# Fitting a nanobody to an aminoglycoside acetyltransferase

How do you bind a surface where acids, arginines and broad tryptophan rings sit side by side? Charged groups need partners to make up for the water they shed, while rings offer flat, greasy faces. That is the problem posed by this site on bacterial aminoglycoside N(6')-acetyltransferase type 1.

The target sequence: MSATHPYSFRKATPDDLALLAAWQAHPHVREWWGSAEPYDAADLADPRVTRCIVSIHGRPFAFMQDYTVHGWTDHHFVDLPKGARGIDQYIGEPELLGLGHGSAFIGARMQVLFDQGAPVIATDPHPDNARAIAVYRKLGFASAGPPQETRWGLILPMLARR

The starting nanobody: QVQLQQSGGGLVQAGGSLRLSCAASGRTDSITAVGWFRQAPGKEREFVGGIRLYDDRITYADSVRGRFTISRDDAKATVYLQMNSLKPEDTAVYYCATSSGRFGSTREADMEIWGQGTQVTVSS

All structures and outcomes here come from a prediction model rather than from measurement, so real binding may differ. Numbering runs sequentially along each chain, without an antibody scheme. Each step makes swaps in the parent, the best binder so far.

## The charged and aromatic contacts of CDR2 and CDR3

Step 1 combines R57V, G101N and F103D. In the parent, CDR2's R57 forms salt bridges with the target's D40 and D43. In CDR3, G101 grazes target S35, and F103 rests against target W33 and D88.

The variant underperforms in silico, and the model cannot place it reliably. Lost salt bridges and a new acid near D88 are both plausible causes, but their effects cannot be separated.

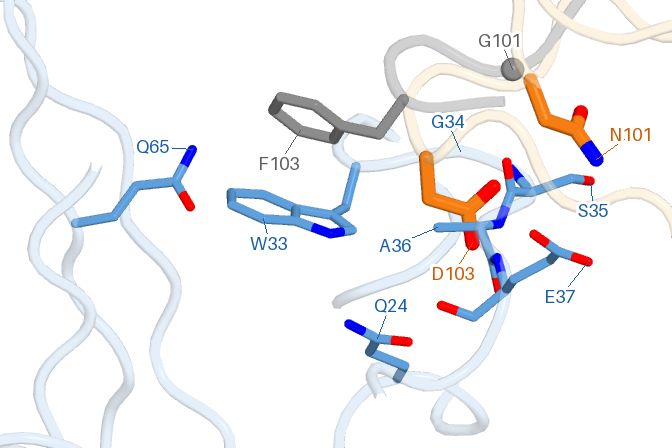
F103D and G101N, laid onto the parent's pose near target W33 and S35, with old side chains gray, new ones orange and target residues blue. Throughout, dashed lines are the polar contacts of just the one model drawn; a bond that most other predictions lack is treated as absent in the text.

Step 2 tries R27L, L53M and F103E. Binder R27 has no lasting contact, the backbone of L53 hydrogen-bonds to target R151, and F103 lies on target W33 and D88.

This set comes out behind in the prediction, with no dependable placement. Trading the ring for an acid is again a suspect, though it has company.

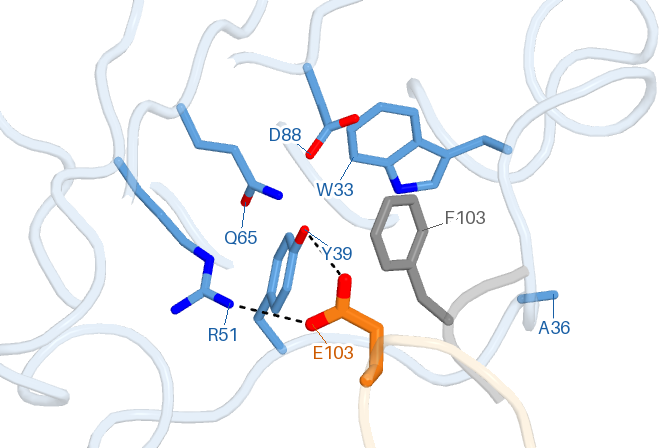
F103E among target W33, Q65 and D88.

Step 3 makes one swap, R52H, at a CDR2 arginine that lies along target E37 and pairs with the charges of E37 and D43.

It underperforms in silico and finds no settled pose. Histidine is shorter and mostly neutral, so it probably cannot sustain those salt bridges. The starting design remains the parent.

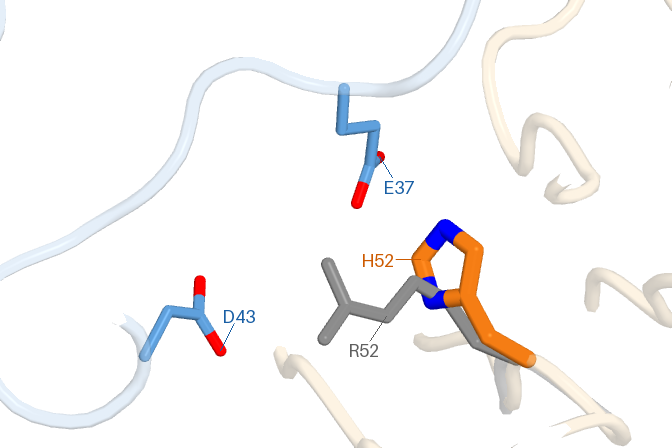
R52H beside target E37 and D43.

## Position 29 in CDR1 and the neighboring loops

Step 2 is D29Y, at a binder aspartate close to another negative charge, the target's E149.

The swap comes out ahead in the prediction and joins the parent. Tyrosine now leans against E149, likely replacing repulsion with useful packing.

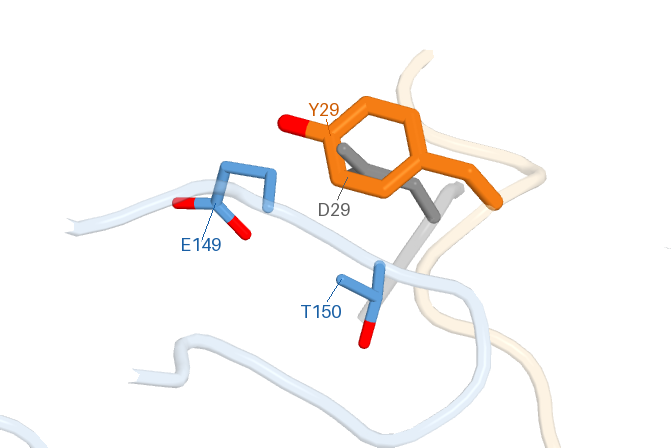
D29Y next to target E149 and T150.

Step 5 brings together Y29E, R52K and R102Y. Binder Y29 touches target E149, and R52 pairs with target D43. CDR3's R102 forms salt bridges with target D88 and D124 and hydrogen-bonds to the backbone of D124.

The prediction puts this variant far behind, without a trustworthy pose. It restores an acid near E149, shortens one positive side chain and removes another, any of which could hurt.

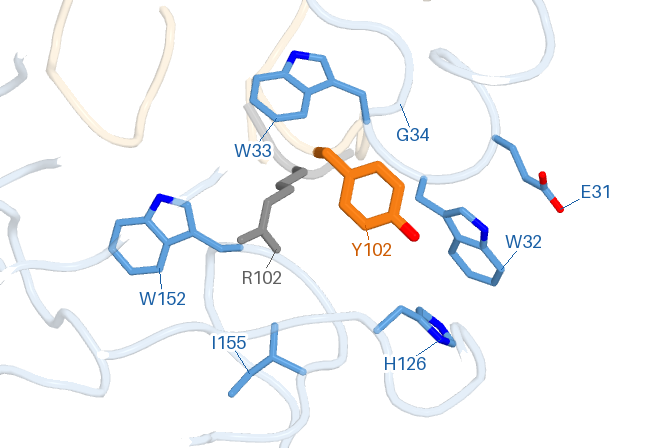
R102Y, overlaid on the parent's pose near target W32, W33 and W152.

## Side-chain shape across the loops

Step 6 is F103L alone, changing the binder ring that sits against target W33 and D88.

Leucine underperforms by a wide margin in silico, and the complex becomes uncertain. Greasiness alone seems insufficient here: the site probably favors a broad aromatic face.

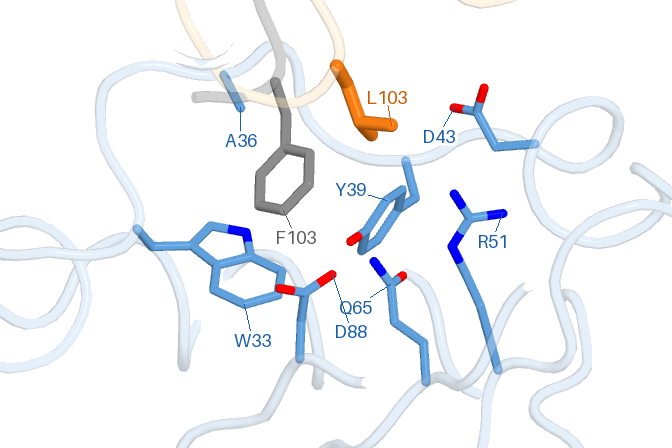
F103L with target W33, A36 and D88.

Step 7 alters CDR2 with L53F, D55E and R57T. In this parent, L53 only brushes target R151. Binder D55 rests on target W72 near the acids D43 and D46, while R57 bridges target D40 and D43.

The trio comes out far behind in the prediction, with no clear docking position. As in step 1, the loss of R57 may matter, but so may the added bulk at 53 or the longer acid at 55.

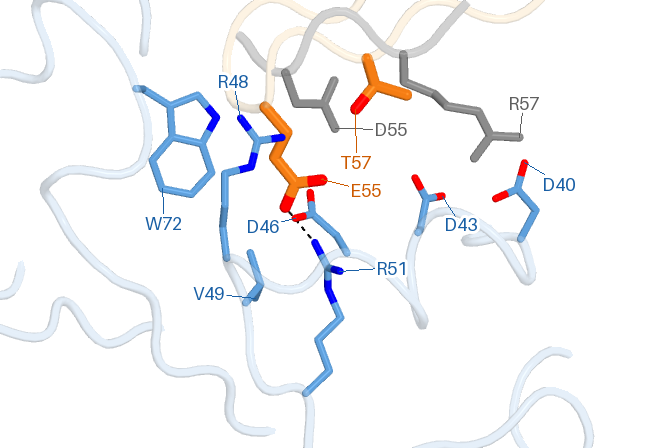
D55E and R57T near target D40, D43, D46 and W72.

Step 8 makes S105R, at a small CDR3 residue tucked against target E37.

In silico it underperforms badly, leaving no reliable pose. An arginine beside a glutamate looks attractive on paper, but this stretch of loop may lie too close to the target to fit one.

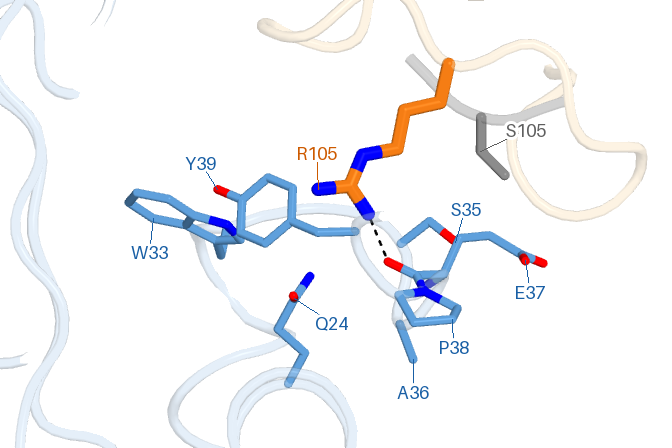
S105R alongside target S35, A36, E37 and P38.

Step 9 trims a methyl group with T32S, at a CDR1 position that just reaches target R151.

This design outperforms the parent in silico and replaces it. Serine touches R151 just as lightly, while binder F103 gains contact with target A36. The loops may settle differently, but the local contacts do not explain the gain.

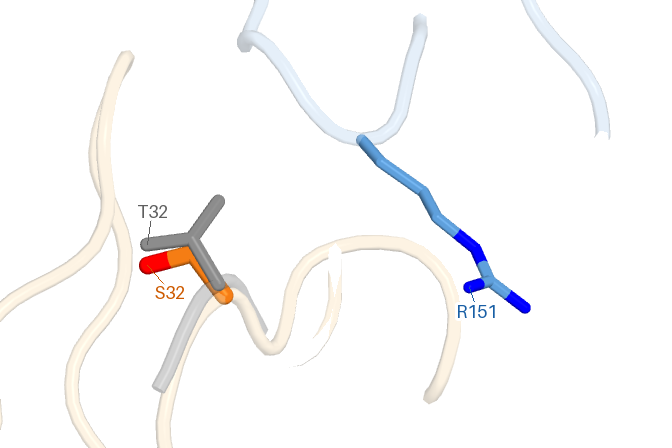
T32S near target R151.

## Positions 102 and 103 in CDR3

Step 10 is R102Q, at the binder arginine that engages target D88 and D124.

Glutamine comes out far behind in the prediction and cannot be placed with confidence. It can still donate hydrogen bonds, which suggests that arginine's charge or reach is what counts.

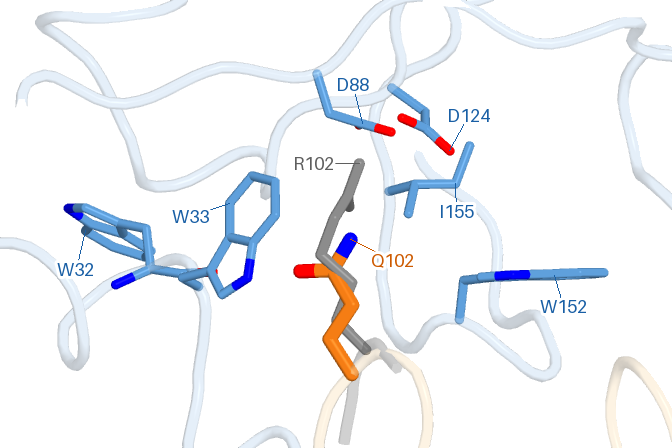
R102Q, laid onto the parent's pose by target D88, D124 and W152.

Step 11 tries R102S, starting from the same salt bridges to target D88 and D124.

It too underperforms heavily in silico, with its pose unresolved. Serine is neutral and shorter still, so it probably leaves both acids without their partner.

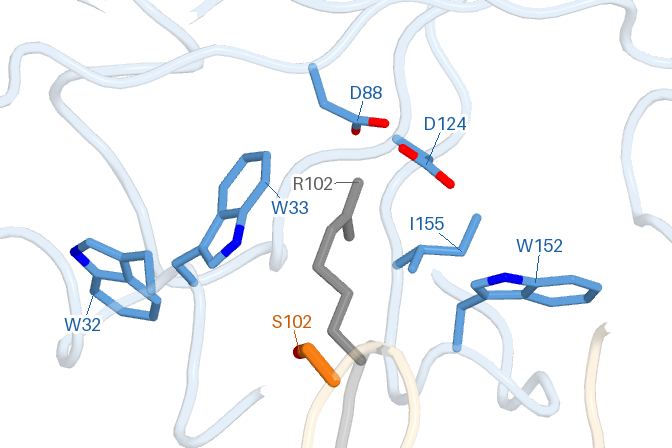
R102S, superimposed on the parent's pose with target D88, D124 and W152.

Step 12 combines Y29F, F103Y and D110N. Binder Y29 lies against target E149, F103 against target W33 and A36, and D110 skims target S35.

The combination comes out behind in the prediction and is dropped. F29 and N110 keep their predecessors' contacts, while Y103 adds packing with target W152 and hydrogen bonds to target Q65 and D88. These contacts do not account for the setback. Losing the hydroxyl at 29 or the charge at 110 may carry a hidden cost.

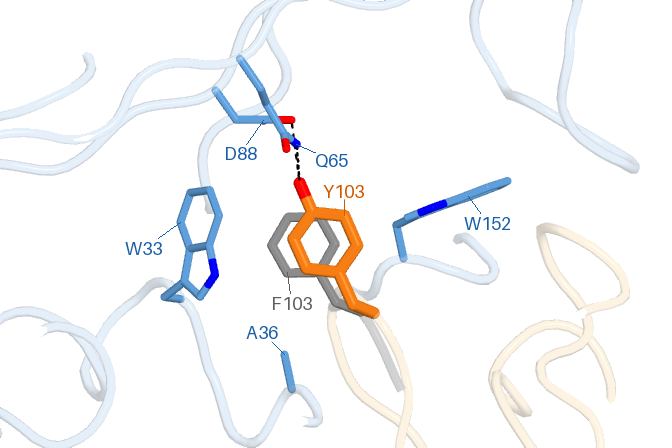
F103Y surrounded by target W33, A36, Q65, D88 and W152.

## The CDR2 turn, alongside CDR3

Step 13 lengthens a binder acid with D56E, where the aspartate has no consistent target contact.

The variant outperforms the parent in silico, and the swap is kept. Glutamate hydrogen-bonds to target T73, probably because the extra methylene brings it within reach.

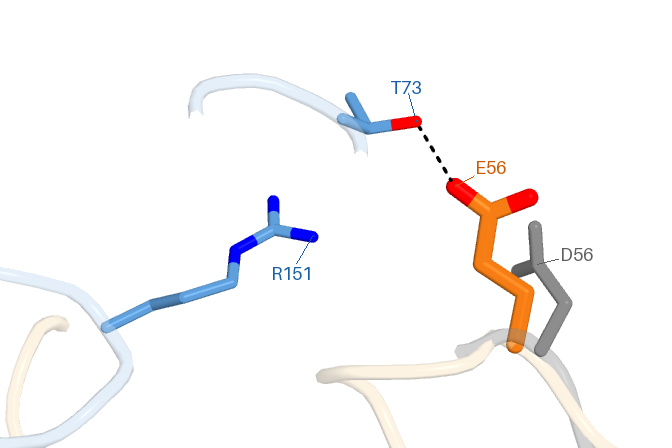
D56E with target T73 and R151.

Step 14 is L53E, at a binder residue whose backbone hydrogen-bonds to target R151.

The prediction is roughly a tie, so the parent keeps leucine. The backbone bond survives, as it can with many side chains, but no salt bridge to R151 appears. Binder Y54 also loses its packing against target W72.

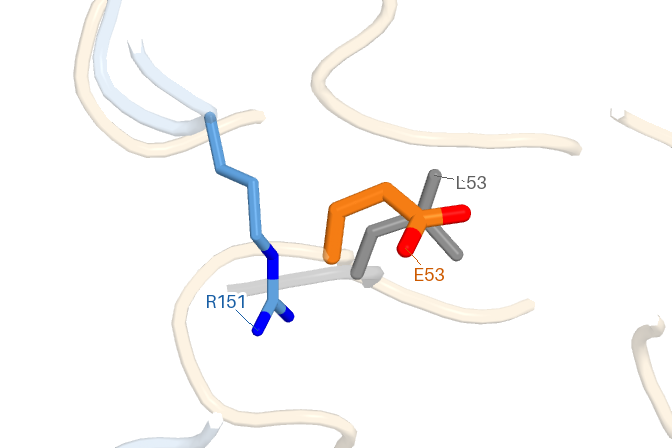
L53E beside target R151.

Step 15 makes D55N, S100E and F103Y. Binder D55 sits on target W72 near the like charges of D43 and D46, S100 has no stable contact, and F103 meets target W33 and A36.

Together they come out ahead in the prediction, and all are carried forward. N55 sheds the negative charge and hydrogen-bonds through its backbone to target R48, while E100 finds no steady partner. Y103 packs against target W33 and W152 and again hydrogen-bonds to Q65 and D88.

Elsewhere, binder R52 gains packing with target E37, binder S105 with target A36, and binder Y54 hydrogen-bonds to target R51. Reduced repulsion and a well-placed hydroxyl are plausible reasons for the gain. No single swap can take the credit, especially as F103Y also appears in step 12's losing set.

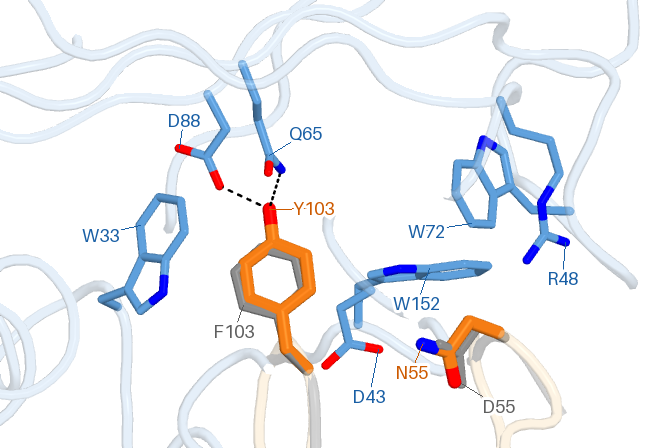
F103Y and D55N with target W33, D43, R48, Q65, W72, D88 and W152.

## The whole interface

The best design carries D29Y, T32S, D55N, D56E, S100E and F103Y. It far outperforms the start in silico, and its interface is predicted with confidence.

Its sequence: QVQLQQSGGGLVQAGGSLRLSCAASGRTYSISAVGWFRQAPGKEREFVGGIRLYNERITYADSVRGRFTISRDDAKATVYLQMNSLKPEDTAVYYCATSEGRYGSTREADMEIWGQGTQVTVSS

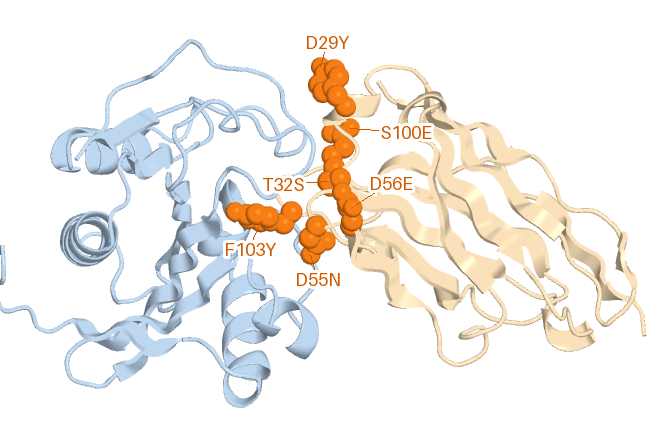
The final complex, with the target pale blue, the binder pale orange and side chains that differ from the start as orange spheres.

The predictions favor binder arginines facing the target's acids: R102 at D88 and D124, R52 at E37 and D43, and R57 at D40 and D43. Single swaps support the first two, whereas R57 changes only in combinations. Binder position 103 favors an aromatic ring against target W33, with tyrosine also reaching Q65 and D88. Position 105 does much better with serine than with arginine.

Around that core, the favored binder has tyrosine at 29 against target E149, serine at 32, neutral asparagine at 55, and a glutamate at 56 long enough to reach target T73. Its unchanged Y54 rests on target W72 and W152. The predictions argue against giving up the anchoring arginines, removing the ring at 103, crowding position 105, or setting binder acids beside the target's own.